Target, a phage portal protein from Sulfobacillus (possibly just one domain of it): MEFKDHGLALRPVRIDDGSILYKILAYAHEVYRRCMRGELSYARKMIIGLAEYAVEGWHMEAGRLPEGSKAEGGRTVLDPWQLNMLDAWNPCGDAKAVLGTMTGMVPELSRLNIELSKITGCDPKTETWQRAWELVI

Starting design, a 63-residue minibinder: MRRRRRDNWDEYSDEERDEFFEILAEYIDPEDPEELKEFEALKRAFYSDDDDAFDDFLNSRRR

Structure prediction before any mutation:
Amino acid sequence: MEFKDHGLALRPVRIDDGSILYKILAYAHEVYRRCMRGELSYARKMIIGLAEYAVEGWHMEAGRLPEGSKAEGGRTVLDPWQLNMLDAWNPCGDAKAVLGTMTGMVPELSRLNIELSKITGCDPKTETWQRAWELVI
Amino acid sequence: MRRRRRDNWDEYSDEERDEFFEILAEYIDPEDPEELKEFEALKRAFYSDDDDAFDDFLNSRRR
């Protein structure tokens, strides 16, 4: 199965295996490292990447599969609370503010870790997940 | 408590980077060659200090 969905180079993996969860943590590390180096443009890109993984997680929770099919009816399907979260995840400011944005994302990303693990049959590795975040927030 | 990284990123990141990478290894199925290949690319990105290395890792899956 190819992971290209809309012919777009961005299509790598709106997939429902466990690899999304480990990539969330890889992105988090990059936000931290880039903030520590003062490379805020790149850190903000990584924050956007985390937000995109959250959106993918919300689609998986709703039973919406990205593979070959449109999101339900071609409309925005996110709930108001999800849109509000995306609006709040605005990585403006200096390195401390960008890291603060990521810190604010952690509760929802952690909730998704549990829910997506249930959906995919994977071990949520809650202790491992927490250990990783404690290194970067 | 936020880990403090004022202006001493290089000194403190080596140990944290090693520990973080070891934590991520717990997610990899050692019998899946595609996961191992991807994880090696991530390792190179984490340890290269190349500004674009992580972005290159992410883009390597888009062919």

The site is mostly helical. The target helix from Y22 to R37 offers hydrophobic and aromatic surface (Y22, L25, A26, H29, Y32) and ends in a basic patch (R33, R34, R37). Alongside lie K125, T128, R131, A132 and L135. Binder helix 1 spans both regions, while helices 2 and 3 lie mainly along the first.

All structures and binding effects here are model predictions, so experiments might show something different. Each step is compared with the baseline, meaning the best design so far, and every change is to the binder.

Step 1. Following D49->S, the target is predicted to be bound worse than by the baseline. Neither side chain keeps up a contact with the target from this loop, so direct interactions don't explain the drop. Possibly the negative charge helps at a distance, near the target's arginines. D49 stays.

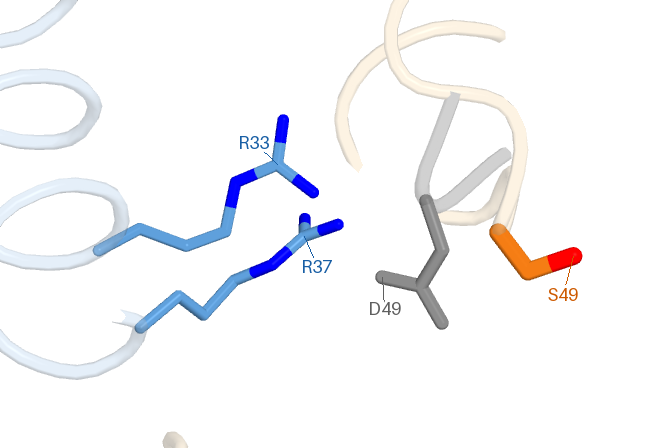
D49->S near target R33 and R37, with the old side chain in gray, the new one in orange and target residues in blue. Dashes in these pictures mark polar contacts in a single prediction; the text goes by what most predictions agree on, which may be fewer bonds.

Step 2. The change modeled here is L24->E, and it appears to impair binding severely. The leucine, in helix 1, nestles against target Y22, L25 and A26. With glutamate, the model can't place the binder with any confidence. The likely problem is burying a carboxylate on a hydrophobic surface with nothing to balance its charge. L24 stays.

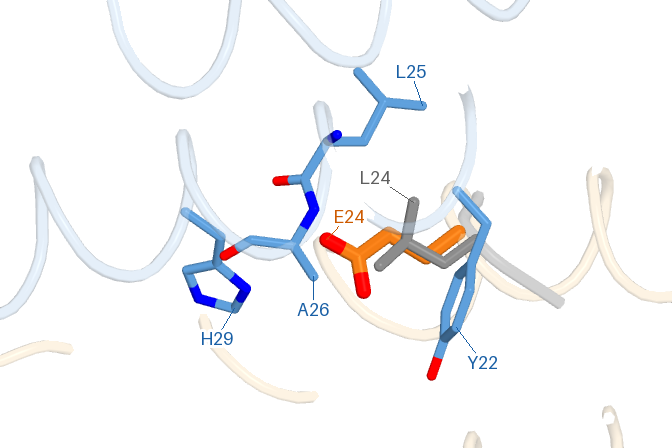
L24->E beside target Y22, L25, A26 and H29.

Step 3. With D51->I, the binder is predicted to hold the target about as tightly as before. This loop aspartate forms salt bridges with target R34 and R37 and a backbone hydrogen bond to R34, but also sits near the like-charged target E39. Isoleucine instead leans on target R34 and Y42. Nonpolar contact and relief from repulsion may offset the lost polar bonds. With no gain, the baseline keeps D51.

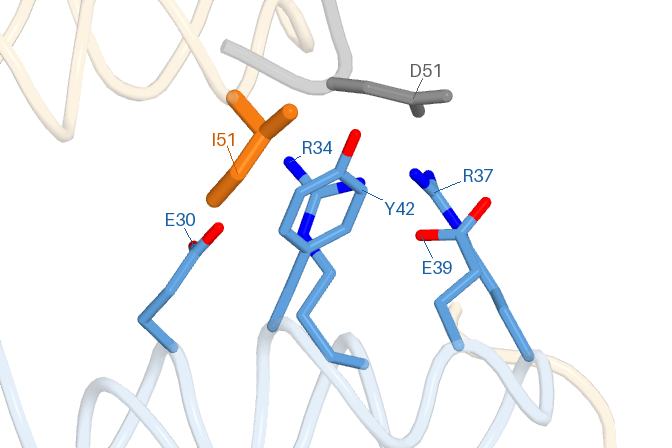
D51->I among target E30, R34, R37, E39 and Y42.

Step 4. Introducing D10->G increases the predicted affinity. The aspartate has no lasting hold on the target, and the glycine only grazes target M36. Elsewhere, binder E38 gains a hydrogen bond and contact with target Y22, which binder L42 lets go, and binder E16 settles against target Y32. Glycine allows backbone angles that other residues find difficult, so it may help this loop sit comfortably. G10 joins the baseline.

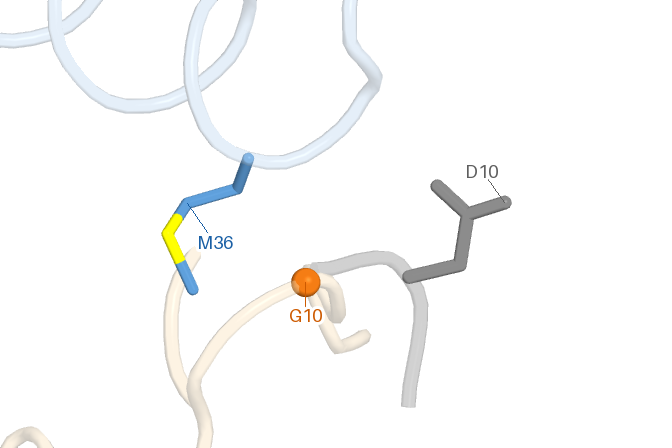
D10->G near target M36, with the old binder overlaid on the new pose.

Step 5. As for R3->Q, the modeled binder holds the target much like the baseline. The arginine, in the N-terminal loop, just brushes target L135, and glutamine makes no persistent contact. Such a peripheral residue probably contributes little either way. The change isn't kept.

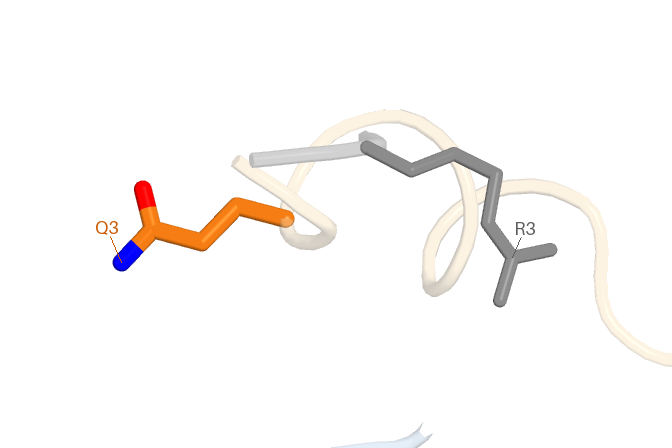
R3->Q, with the old binder overlaid on the new pose and no target residue close enough to show.

Step 6. After F57->K, binding is expected to be far worse. From helix 3, the phenylalanine covers target Y22, K23 and A26, with a backbone hydrogen bond to K23. Lysine manages only a glancing contact with target Y27. The binder repositions, and its F20 loses target A132 and V136. A flexible, charged chain is presumably a poor substitute for a ring here, particularly near the target's own K23. F57 stays.

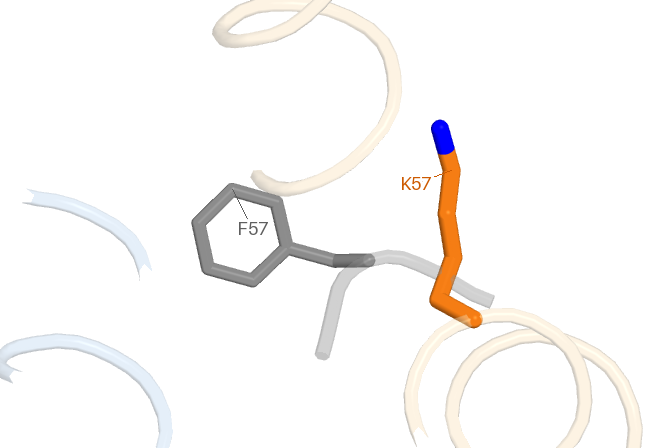
F57->K, with the old binder overlaid on the new pose and no target residue near enough to draw.

Step 7. Modeling D56->E appears to leave binding essentially unaffected. Neither acid engages the target consistently from this spot in helix 3, and the charge is conserved. Neighboring binder D55 picks up a salt bridge with target K45, without a net benefit. The baseline keeps D56.

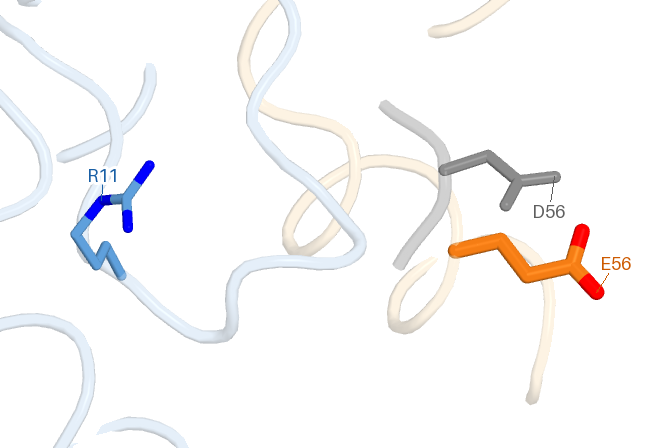
D56->E near target R11.

Step 8. With Y27->E, the binder is predicted to bind less tightly. This helix 1 tyrosine rests against target Y22, L25, K125 and T128. Glutamate still reaches K125 and T128 and hydrogen-bonds with both, but gives up Y22 and L25, and the binder moves on the target. The new polar bonds apparently don't make up for what tyrosine provides. Binder Y27 stays.

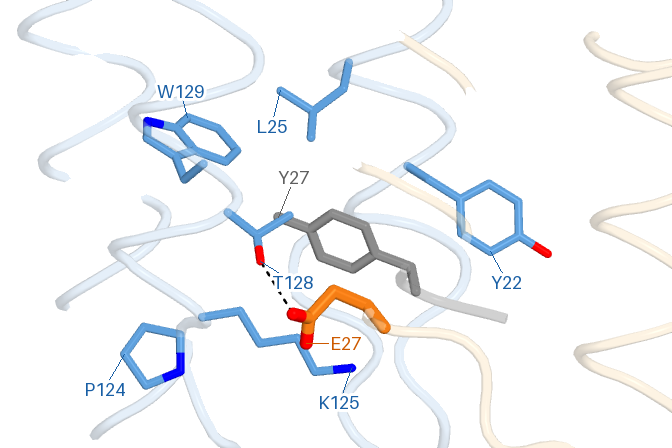
Y27->E among target Y22, L25, P124, K125, T128 and W129.

Step 9. Putting in I23->V lowers the computed affinity. Isoleucine, also in helix 1, touches target R131, A132 and L135. Valine is one carbon shorter and no longer reaches L135, while binder L24 loses target A26. The patch seems to need the longer side chain to fill it. I23 stays.

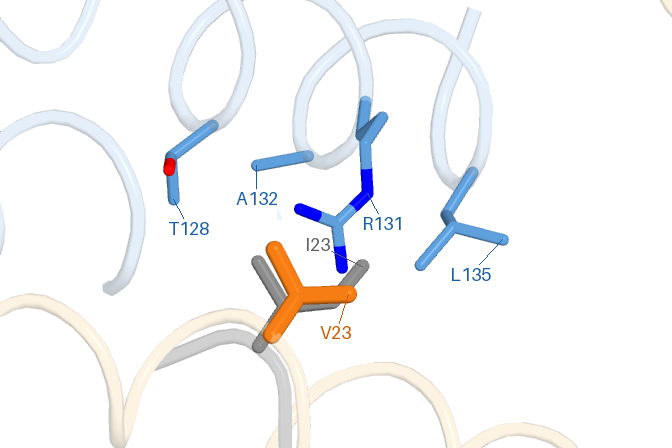
I23->V against target T128, R131, A132 and L135.

Step 10. For E38->K, the prediction is looser binding. The glutamate in helix 2 lies against target Y22 and hydrogen-bonds to it, whereas lysine finds no stable partner. Reversing the charge near target K23, a salt bridge partner of E38 in the starting design, probably adds to the cost. E38 stays.

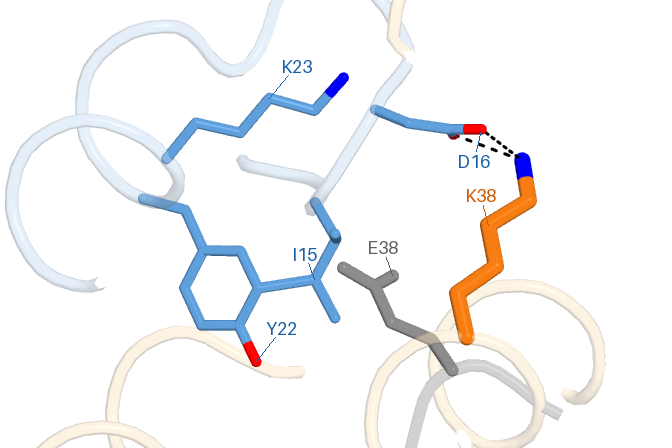
E38->K near target I15, D16, Y22 and K23.

Step 11. Following Y12->E, the target should be bound worse, according to the model. This loop tyrosine hydrogen-bonds to target H29 and spreads across H29, Y32 and R33. Glutamate keeps both kinds of interaction with H29 but loses the other residues, and binder E16 also drops away from target Y32. That suggests the ring's breadth matters beyond the hydrogen bond. Y12 stays.

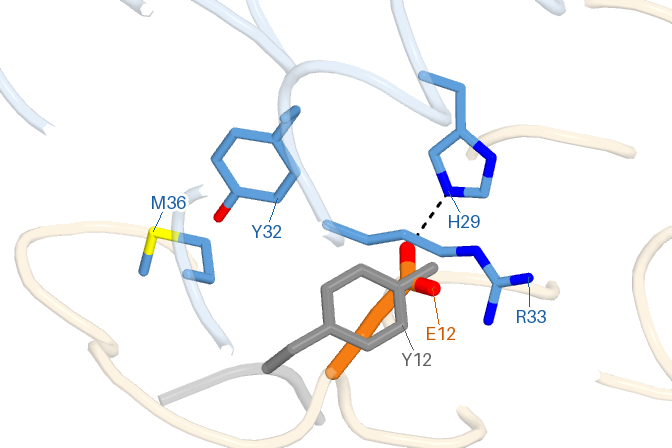
Y12->E beside target H29, Y32, R33 and M36.

Step 12. Here the modeled change is Y27->F, and it appears to weaken binding greatly. Phenylalanine keeps the tyrosine's contacts and adds target L21 and W129, although binder E38 loses target Y22 and binder L24 loses target A26. The contacts hardly explain so large a drop. Since glutamate also falls short, the position may need a ring and a polar tip together. Tyrosine stays.

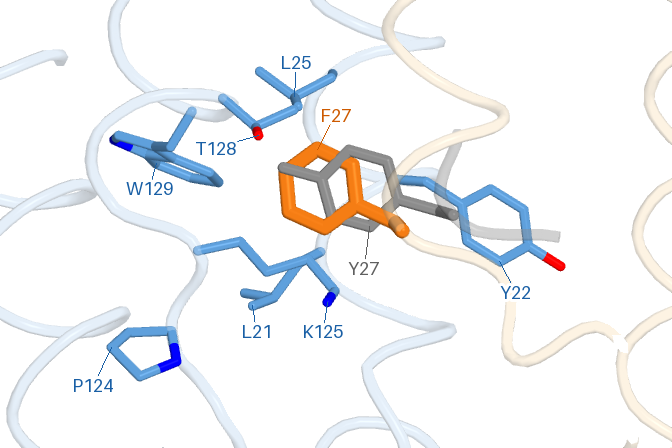
Y27->F among target L21, Y22, L25, P124, K125, T128 and W129.

Step 13. With E26->A, the binder is predicted to grip the target more tightly. The helix 1 glutamate has a hydrogen bond to target T128 and a salt bridge with target R131, while alanine only skims target K125. The binder resettles, though: its E19 takes over the R131 salt bridge, and its E16 trades target Y32 for L135. A small, helix-favoring residue may let the helix seat better, with the arginine still paired. Binder A26 is carried forward.

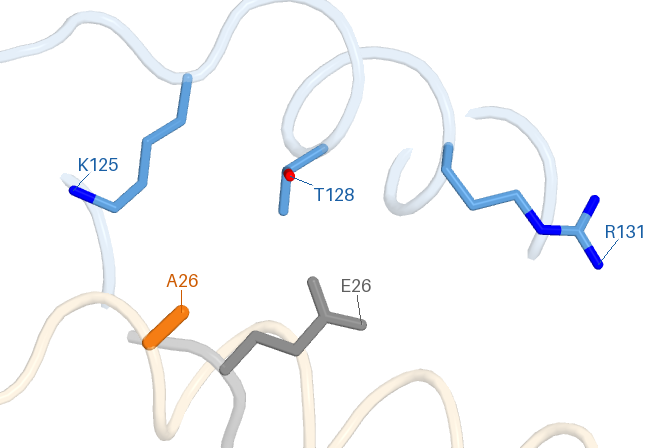
E26->A next to target K125, T128 and R131.

Step 14. Introducing F39->L raises the modeled affinity. The phenylalanine in helix 2 makes only marginal contact with target Y22, and leucine has no regular contact at all. The gains are in helix 1, where binder A26 closes in on target K125, and binder Y27 reaches target W129 and hydrogen-bonds to the backbone of target P124. Binder F57 loses target Y22. The effect looks indirect, perhaps through how the binder's helices fit together. L39 joins the baseline.

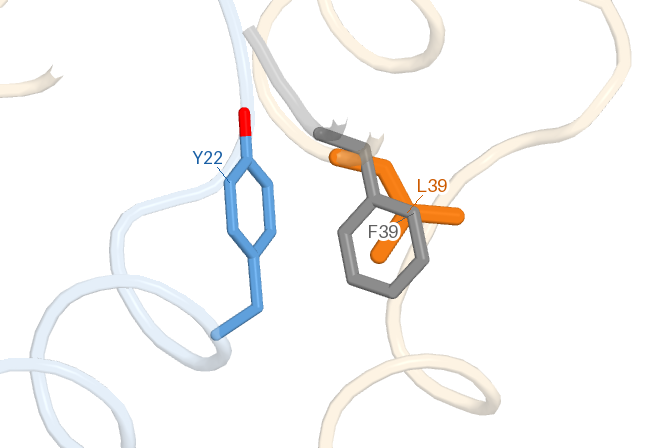
F39->L near target Y22.

Step 15. As for F46->R, binding is computed to be much looser. The helix 2 phenylalanine lies against target H29, and arginine doesn't settle on the target anywhere. The binder shifts, costing its Y27 the hydrogen bond to target P124. Losing the ring and adding positive charge near the target's basic patch could both be responsible. F46 stays.

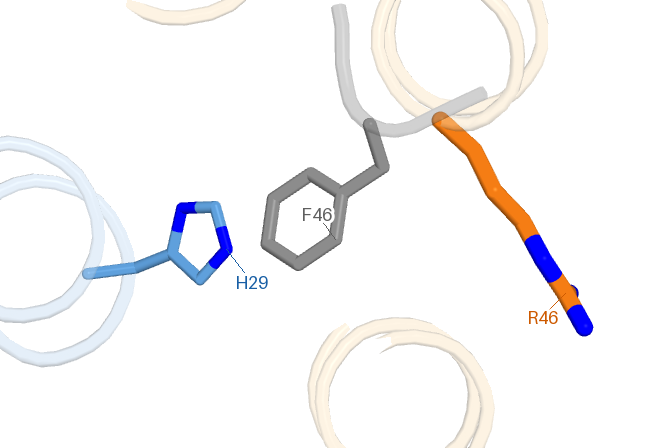
F46->R beside target H29.

Step 16. After I28->M, the target is predicted to be bound far worse. Both residues touch target Y22 from the loop after helix 1, so the local contact doesn't account for it. However, the binder sits differently: its F54 loses target Y42, and its R61 loses hydrogen bonds to target Y27 and Y53. The stiffer, branched isoleucine may brace the arrangement better than methionine. I28 stays.

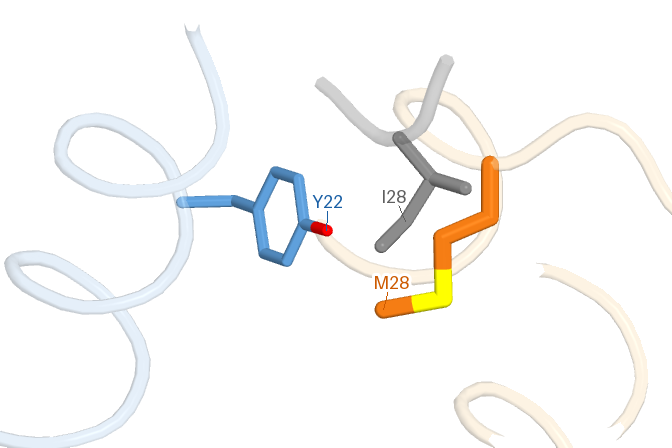
I28->M against target Y22.

The best design overall is the one from step 14, carrying D10->G, E26->A and F39->L. Its modeled interface is confident, and it is predicted to bind far better than the start.

Final sequence: MRRRRRDNWGEYSDEERDEFFEILAAYIDPEDPEELKELEALKRAFYSDDDDAFDDFLNSRRR

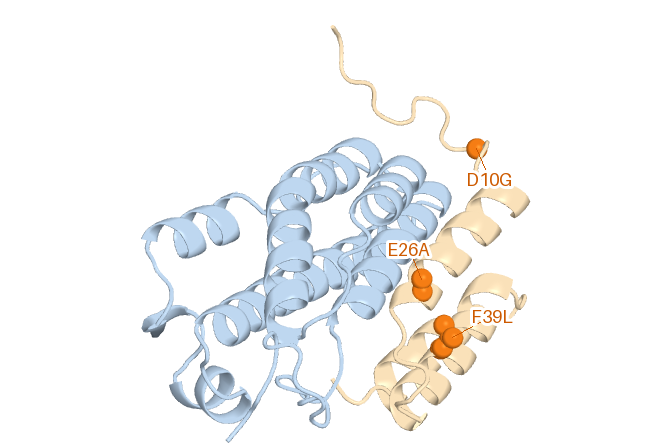
The final complex, with the target in pale blue, the binder in pale orange and side chains that differ from the start as orange spheres.

For this target, the predictions favor a well-fitted hydrophobic center. On the binder, that means leucine at 24 against target Y22, L25 and A26, isoleucine at 23 against target R131 and A132, and isoleucine at 28 on target Y22. They favor tyrosine at 12 over target H29 and Y32, tyrosine at 27 reaching the target backbone at P124 and K125, and phenylalanine at 46 and 57. Binder W9, F20 and F54 also make broad contacts in the final model, though no step tests them.

Around the edge, the predictions favor acids at binder positions 38 and 49, with E19 pairing with target R131. Positions 3, 51 and 56 tolerate the changes tried, while 10, 26 and 39 do better with glycine, alanine and leucine, apparently by letting other residues fit. Avoid putting charges in place of the central hydrophobic and aromatic residues, and don't assume that conservative swaps at 23, 27 or 28 are safe.